The target is a RelE/ParE family toxin from a type II toxin-antitoxin system of Salegentibacter maritimus. Its binding site spans two helices and a neighboring strand, and mixes hydrophobic side chains with charged ones. All structures here are computer models, and every binding outcome is a prediction drawn from them rather than a measurement.

Target sequence: MSYKIIVKPLAEQDISETVKWFYSHATHLTELFLKEISKSMEILKENPEHYQKRYNSIRVCFTEKFPFGIYYTIENNIVFVHAVLHTKRDPKVGTDRA

Starting design, an 83-residue minibinder: DEEEEEIEELKKEIKRLFKRFLRLLRKLRNEDDKEVEELVQKPAVATIIVLYGEDPDPSHIRRAKRKLKEAIAELKKALEEER

Predicted complex (target, then binder):
Amino acid sequence: MSYKIIVKPLAEQDISETVKWFYSHATHLTELFLKEISKSMEILKENPEHYQKRYNSIRVCFTEKFPFGIYYTIENNIVFVHAVLHTKRDPKVGTDRA
Amino acid sequence: DEEEEEIEELKKEIKRLFKRFLRLLRKLRNEDDKEVEELVQKPAVATIIVLYGEDPDPSHIRRAKRKLKEAIAELKKALEEER
Repeated sequence: MSYKIIVKPLAEQDISETVKWFYSHATHLTELFLKEISKSMEILKENPEHYQKRYNSIRVCFTEKFPFGIYYTIENNIVFVHAVLHTKRDPKVGTDRA
Repeated sequence: DEEEEEIEELKKEIKRLFKRFLRLLRKLRNEDDKEVEELVQKPAVATIIVLYGEDPDPSHIRRAKRKLKEAIAELKKALEEER
């Protein structure tokens, strides 16, 4: 059974800003970022409970080949994606949004 | 139901187009074209939202598909001009 995913506005903004940055500064990494995000979203659709809660109800899915974390919660069989942040960013940036 | 089947078929088409879009994007090297950035960035984000976000109605999915096809055409033009 797959979950429905809702990407919240600030998480959408995170993705947009990251794509813009890579396209301008490291164009060849833009495709890799988008591939890694897509792969992680497929994992979250199939098994979002795979990742443990790290900050109260918030879970983090770390991408495999790129240093990003997807911050999300699970409510009523829906995955809410709150943030997509580089792993060097303070986790509070994402956790304060939930 | 028939609408859900239509949505799944549209998403399948968009996944195929997105793979093509990403392959073209990877080939674009050392080009700082702001018009390509605008036409590339927005379609990529819209595609992710359509594929992995809330189930939108078919009209929103078709709009995303159309924008993705336009982005592919622009990437092809940019690649031809680089050669």

On the target, the strand contributes Ile5 to Val7, one helical stretch runs from Glu12 to Ser24, and the other runs from Thr27 to Lys45. The starting binder meets them with its first two helices and adjoining loops. All edits are to the binder. Each mutant is built on the running best, initially the starting design, and compared with it.

The first mutant is p.Leu25Asp + p.Arg26Phe + p.Glu54Ala. In helix 1, Leu25 packs against target Tyr23 and Thr30, and Arg26 against target Glu31; loop residue Glu54 makes a backbone hydrogen bond with target Ile5. The mutant scores below the starting design, and the model cannot place it reliably. Burying an aspartate where leucine meets an aromatic ring is one plausible cost.

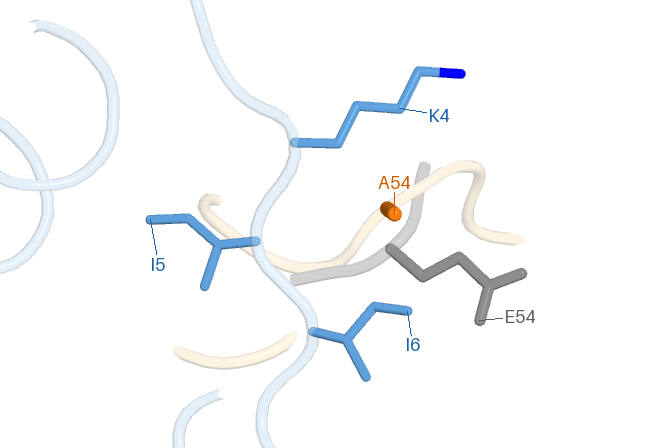
The p.Glu54Ala edit beside target Lys4, Ile5 and Ile6, with the old side chain gray, the new one orange and target residues blue. The close-ups each come from a single predicted structure, whose polar contacts are dashed; the text follows the consensus of the predictions, so the two can differ.

In p.Glu31Asp + p.Gln41Ala + p.Glu54Ser, loop residue Glu31 starts without a steady contact, Gln41 in helix 2 hydrogen-bonds to target Ser16 and touches Val19 and Lys20, and Glu54 pairs with the target strand. The predicted effect is positive, making this the running best. Asp31 reaches target Tyr23, Ala41 touches the same three residues without hydrogen bonds, and Ser54 keeps the backbone bond. Binder Glu37 gains a salt bridge to target Lys20, while binder Lys15 loses one to target Glu42. Alanine may let the helices sit closer.

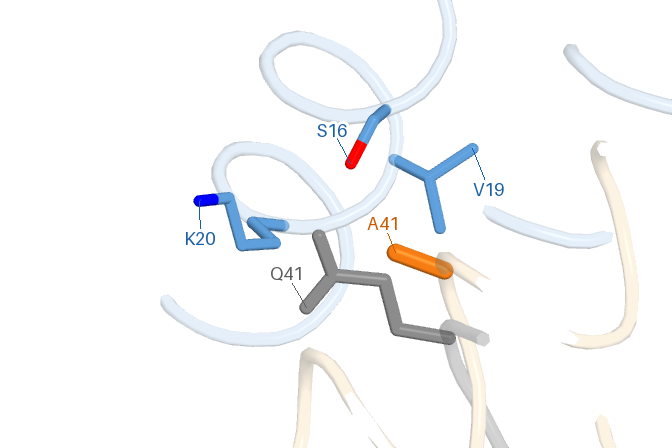
The p.Gln41Ala edit with target Ser16, Val19 and Lys20.

The mutant p.Glu37Gln + p.Val45His + p.Tyr52Met alters helix 2. Glu37 pairs with target Lys20, Val45 rests on target Glu12, Ile15 and Ser16, and Tyr52 covers target Ser38, Met41 and Glu42, hydrogen-bonding to the last. Predicted binding is much weaker, with no dependable pose. Histidine may be too large and polar for the valine's place.

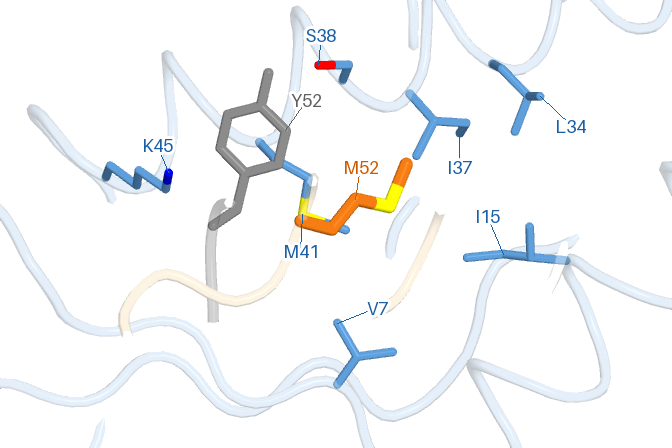
The p.Tyr52Met edit among target Val7, Ile15, Leu34, Ile37, Ser38, Met41 and Lys45.

With p.Leu25Phe + p.Ile48Tyr + p.Ile49Lys, three aliphatic residues change: Leu25 on target Tyr23 and, in helix 2, Ile48 on target Met41 and Ile49 on target Val7 and Glu12. This mutant scores far below the running best. Phe25 and Tyr48 both spread onto target Leu34, and Lys49 forms a salt bridge with target Glu12 but leaves Val7. Binder Ser54 loses its strand bond, suggesting that the extra bulk displaces the binder.

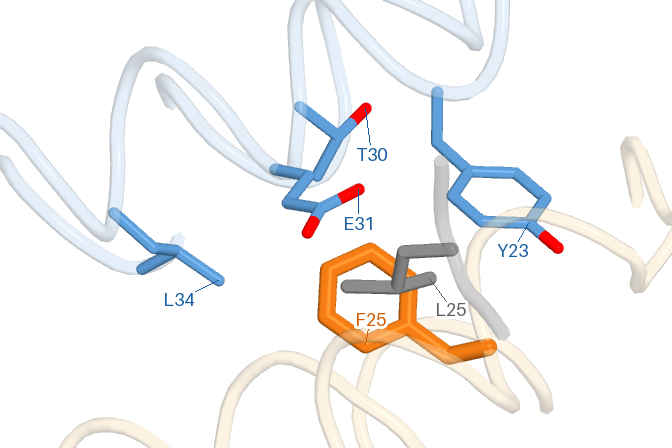
The p.Leu25Phe edit with target Tyr23, Thr30, Glu31 and Leu34.

Next is p.Glu6Lys + p.Arg26Lys + p.Asp31Phe. Glu6 in helix 1 has no stable partner, Arg26 touches target Glu31, and Asp31 touches target Tyr23. The set is predicted to be tolerated, with little change, and is not adopted. Lys26 and Phe31 keep the same partners and Lys6 finds none. Lysine presumably substitutes for arginine because it retains a long, positive side chain.

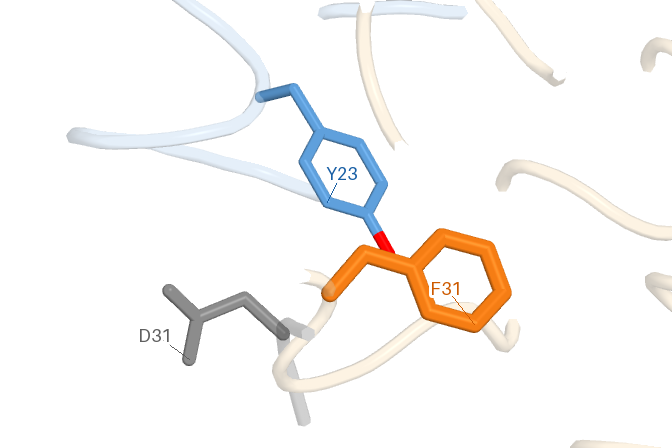
The p.Asp31Phe edit beside target Tyr23, with the old binder superposed on the new pose.

In p.Asn30Gln + p.Glu37Thr, loop residue Asn30 only grazes target Thr27, while Glu37 holds the salt bridge to target Lys20. The mutant is more likely to bind, by the model, and becomes the running best. Gln30 stays peripheral, and Thr37 packs against target Lys20 and Tyr23. Binder Glu38 now contacts target Lys20, and binder Asp31 gains a backbone hydrogen bond to target Thr27. Position 37 apparently does not need a charge.

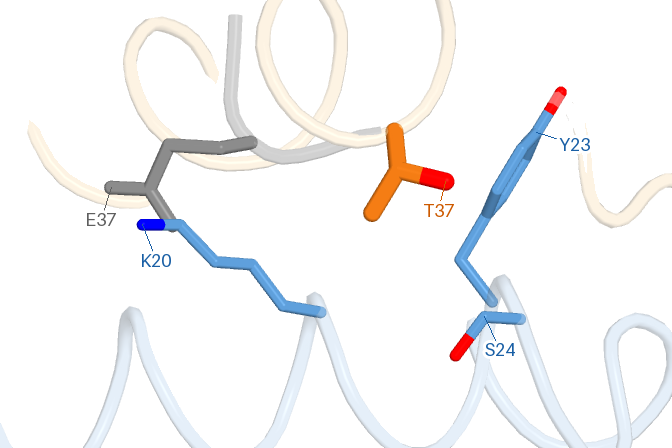
The p.Glu37Thr edit with target Lys20, Tyr23 and Ser24, the old binder superposed on the new pose.

The mutant p.Leu22Val + p.Arg26Glu + p.Leu28Val + p.Gln30Arg covers helix 1 and the following loop. Leu22 lies on target Glu31 and Leu34, Arg26 on target Glu31, and Leu28 on target Tyr23 and Thr27, which Gln30 also brushes. The predicted effect is strongly negative. Val22 trades target Leu34 for Lys35, and Glu26 puts a negative charge beside target Glu31, while Val28 and Arg30 change little. Lost hydrophobic contact and charge repulsion could both contribute.

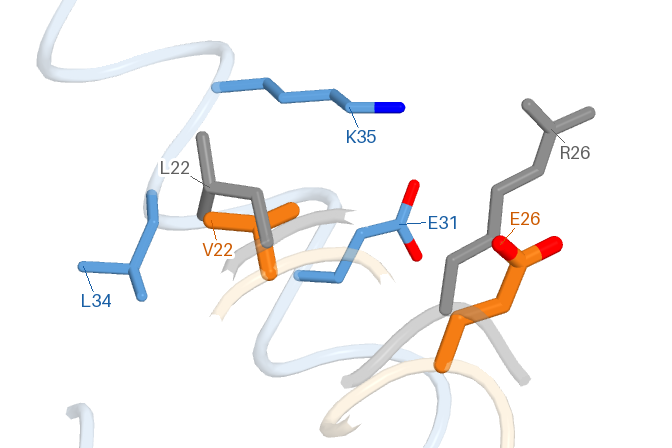
The p.Leu22Val and p.Arg26Glu edits with target Glu31, Leu34 and Lys35.

In p.Leu25Lys + p.Asp31Gln + p.Val36Ile, all three original residues touch target Tyr23, Val36 from helix 2. Leu25 also meets target Thr30 and Glu31, and Asp31 hydrogen-bonds to target Tyr23 and Thr27. The mutant is far less likely to bind, by the model, and its placement is uncertain. A charge at position 25 is again a suspect.

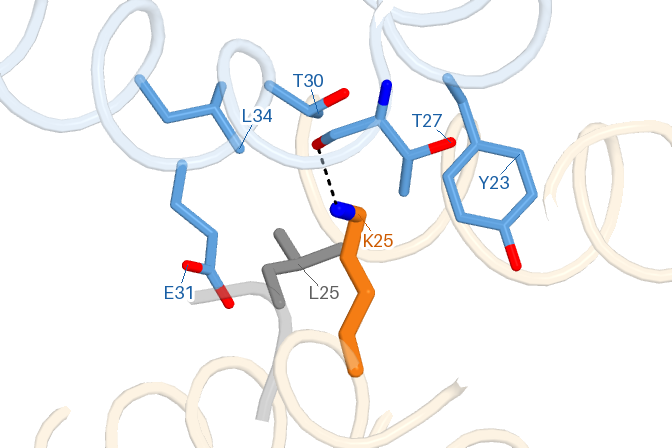
The p.Leu25Lys edit among target Tyr23, Thr27, Thr30, Glu31 and Leu34.

The pair p.Leu22Phe + p.Ser54Tyr replaces the leucine on target Glu31 and Leu34 and the serine that touches target Lys4 and bonds to Ile5. It is predicted to be very damaging. Phe22 keeps both partners and Tyr54 keeps the backbone bond, but binder Leu25 and Leu28 lose target Glu31 and Thr27, respectively. The ring at 22 may nudge helix 1 aside, though the contacts hardly explain so large a drop.

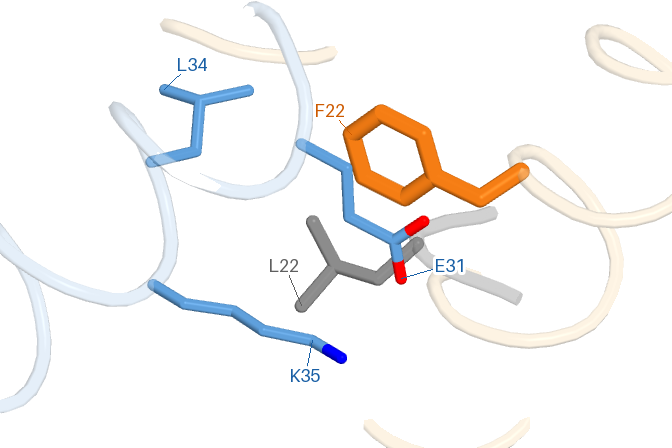
The p.Leu22Phe edit with target Glu31, Leu34 and Lys35.

Three alanines change in p.Ala41Ile + p.Ala44Ser + p.Ala78Lys. Ala41 faces target Val19 and Lys20, Ala44 in helix 2 faces target Leu34, and Ala78 in helix 3 just reaches target Tyr23. Predicted binding is weaker. Ile41 adds target Ser16, Ser44 stays on Leu34, and Lys78 makes no lasting contact. Binder Glu38 loses its salt bridge to target Lys20. Isoleucine may wedge the helices apart, and serine's hydroxyl probably suits a leucine neighbor poorly.

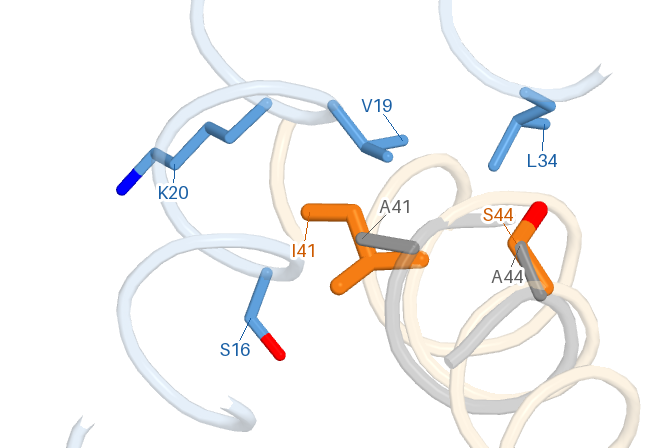
The p.Ala41Ile and p.Ala44Ser edits with target Ser16, Val19, Lys20 and Leu34.

In p.Leu22Val + p.Arg29Ser + p.Ile49Phe + p.Ala78Phe, Leu22 packs against target Glu31 and Leu34, and Ile49 against target Val7 and Glu12. Loop residue Arg29 skims target Thr27 and His28, as Ala78 does Tyr23. The mutant scores well below the running best and yields no trustworthy pose. Reshaping two hydrophobic contacts at once may spoil the fit.

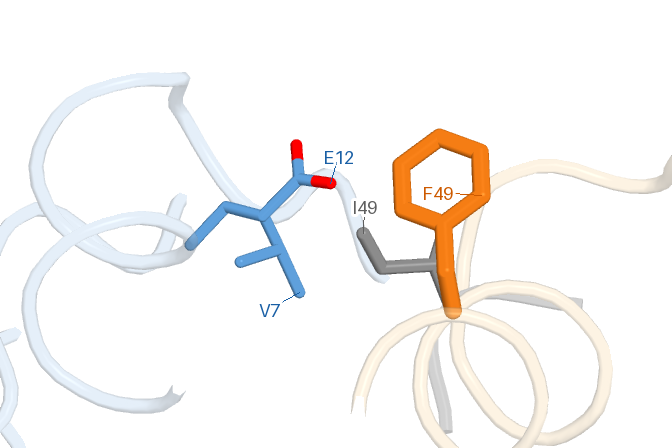
The p.Ile49Phe edit with target Val7 and Glu12.

The mutant p.Leu22Met + p.Tyr52Asp changes the leucine on target Glu31 and Leu34 and the tyrosine on target Ser38, Met41 and Glu42. Predicted binding is far weaker, and the model settles on no clear complex. Aspartate would bring a negative charge near target Glu42 and offer Met41 little hydrophobic surface, although methionine at 22 may share the blame.

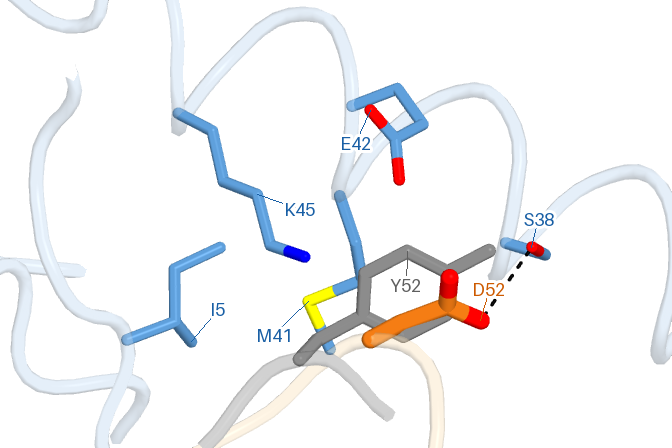
The p.Tyr52Asp edit among target Ile5, Ser38, Met41, Glu42 and Lys45.

In p.Thr37Ala + p.Val40Ile + p.Tyr52Ile, all in helix 2, Thr37 touches target Lys20 and Tyr23, Val40 touches target Tyr23, and Tyr52 lies across target Ser38, Met41 and Glu42. The combination is predicted to be advantageous and becomes the running best. Ala37 and Ile40 keep their partners. Ile52 packs against target Ile5 and Met41 and makes a backbone hydrogen bond with Lys45, while binder Ser54 loses its strand bond. A branched aliphatic side chain may suit that hydrophobic patch better than tyrosine does.

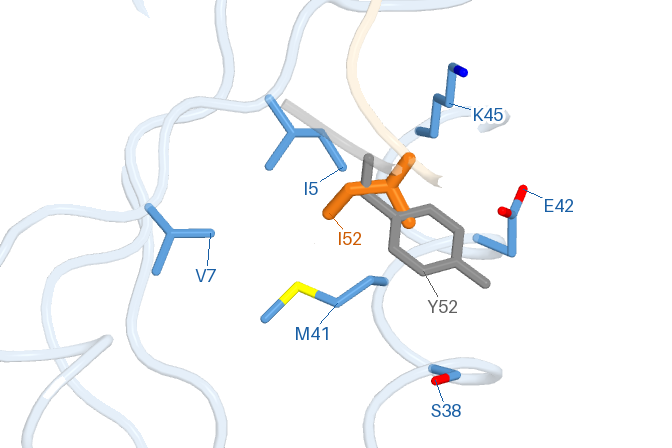
The p.Tyr52Ile edit among target Ile5, Val7, Ser38, Met41, Glu42 and Lys45.

The pair p.Arg26Lys + p.Ala44Gly alters the contacts with target Glu31 and Leu34, respectively. The predicted effect is sharply negative, and no reliable pose emerges. Since Lys26 was tolerated earlier, glycine is the likelier cause: it removes the methyl group that meets target Leu34 and tends to destabilize helices.

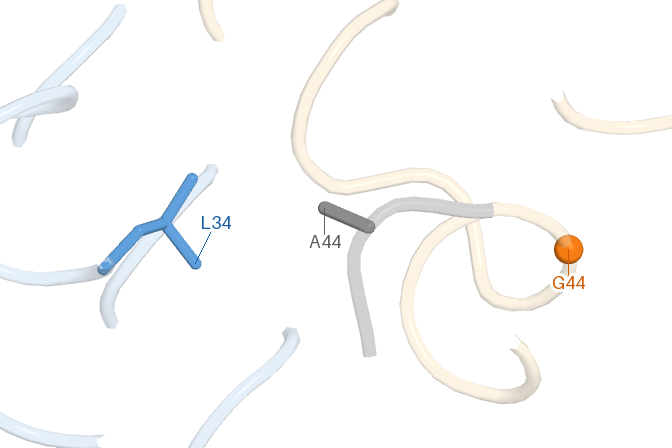
The p.Ala44Gly edit beside target Leu34, with the mutant superposed on the earlier design's pose.

In p.Arg26Lys + p.Leu28Val, Arg26 again starts on target Glu31, and Leu28 on target Tyr23 and Thr27. The mutant scores level with the running best, which stays in place. Lys26 keeps its contact, and Val28 retains only Thr27. Both conservative swaps seem acceptable, which adds to the case against Gly44.

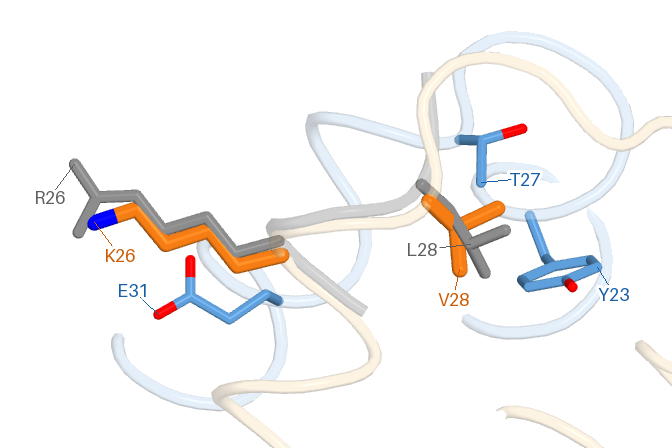
The p.Leu28Val and p.Arg26Lys edits with target Tyr23, Thr27 and Glu31.

In p.Glu2Ala + p.Leu28Val + p.Thr47Ala + p.Pro56Arg, only Leu28 has steady partners, target Tyr23 and Thr27. Glu2 lies in helix 1, Thr47 in helix 2 and Pro56 in the loop after it. Predicted binding is stronger, and the mutant takes over as the running best. Val28 touches both partners, the other new residues make no steady contact, and binder Ser54 gains a hydrogen bond to the backbone of target Val7. The direct contacts do not explain the gain; a shift in the loop might.

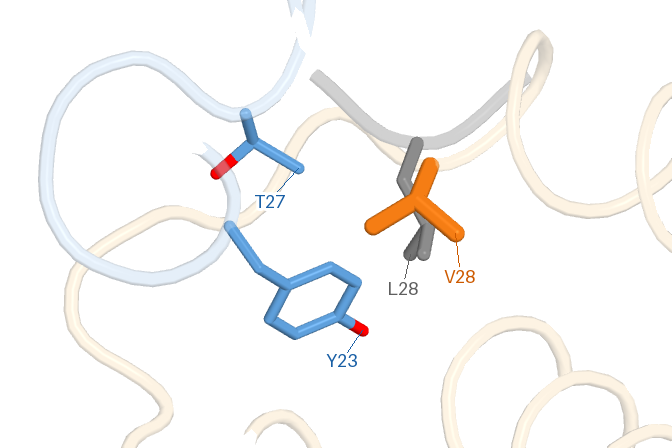
The p.Leu28Val edit with target Tyr23 and Thr27.

The mutant p.Leu25Met + p.Ala37Trp + p.Ala41Ile + p.Val45Gln changes Leu25, on target Tyr23, Thr30 and Glu31, and three helix 2 residues. Ala37 faces target Lys20 and Tyr23, Ala41 faces target Ser16, Val19 and Lys20, and Val45 faces target Glu12, Ile15 and Ser16. It is much less likely to bind, by the model, which finds no convincing placement. Three larger side chains along one face probably crowd the target helix.

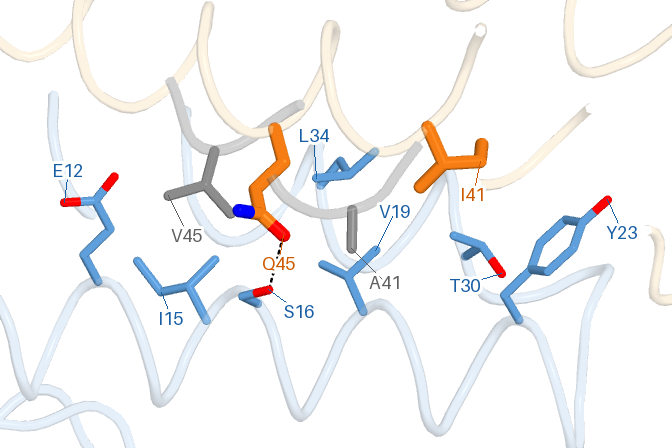
The p.Val45Gln and p.Ala41Ile edits among target Glu12, Ile15, Ser16, Val19, Tyr23, Thr30 and Leu34.

In p.Arg26Asn + p.Glu38Trp + p.Ile52Asp, Arg26 touches target Glu31, Glu38 in helix 2 forms a salt bridge with target Lys20, and Ile52 packs against target Ile5 and Met41. The set is predicted to be highly damaging. Asn26 keeps its partner, but Trp38 scarcely reaches Lys20. Asp52 gains a salt bridge to target Lys45, yet leaves Ile5 and sits near the like-charged Glu42, and binder Ser54 loses its bond to target Val7. The new ion pair seems not to repay these losses.

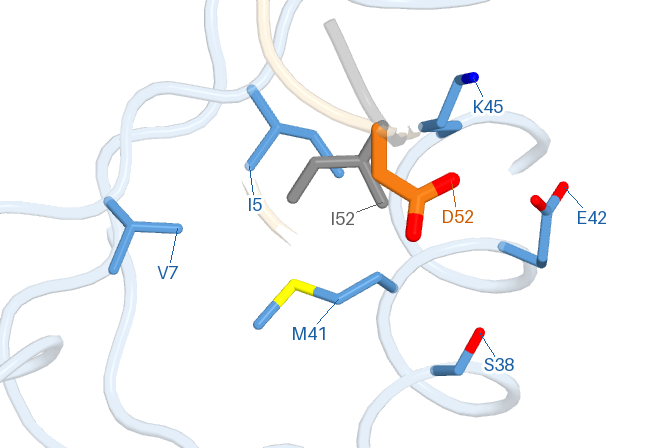
The p.Ile52Asp edit among target Ile5, Val7, Ser38, Met41, Glu42 and Lys45.

The overall best design is the one from p.Glu2Ala + p.Leu28Val + p.Thr47Ala + p.Pro56Arg, which also carries Gln30, Asp31, Ala37, Ile40, Ala41, Ile52 and Ser54 from earlier mutants. Its predicted binding is far stronger than that of the starting design, and its interface is modeled with confidence.

Final sequence: DAEEEEIEELKKEIKRLFKRFLRLLRKVRQDDDKEVAELIAKPAVAAIIVLIGSDRDPSHIRRAKRKLKEAIAELKKALEEER

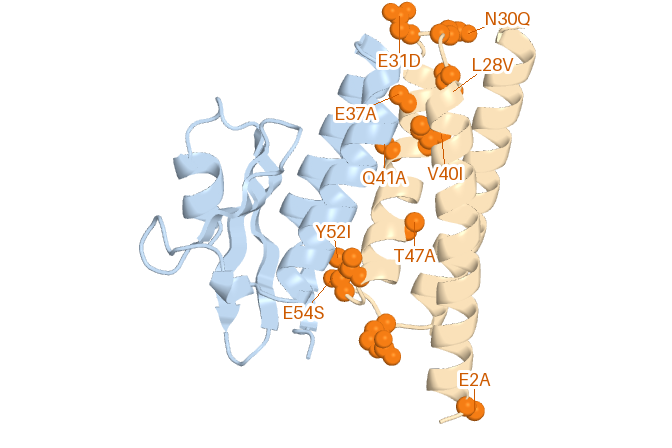
The whole final complex, with the target pale blue, the binder pale orange and side chains that differ from the start as orange spheres.

The predictions favor a close-fitting, mostly aliphatic binder face, although edits always came in groups, so each positional preference is an inference. Target Tyr23 is the hub, surrounded by binder Leu25, Val28, Val36, Ala37, Ile40 and Leu75. Leucine is favored at binder positions 22 and 25, since every mutant replacing either scores lower. Helix 2 does best with alanine at 37, 41 and 44, valine at 45 against target Ile15, and isoleucine at 49 and 52 against target Val7, Ile5 and Met41.

Around that core, the models favor arginine or lysine at binder position 26 beside target Glu31, glutamate at 38 for target Lys20, and serine at 54 to hydrogen-bond with the target strand. They argue against charges at binder positions 25 and 49, acids at 26 and 52, glycine or serine at 44, and added bulk at 41, 45 and 48. Extra contacts or salt bridges do not by themselves improve predicted binding when the hydrophobic fit suffers.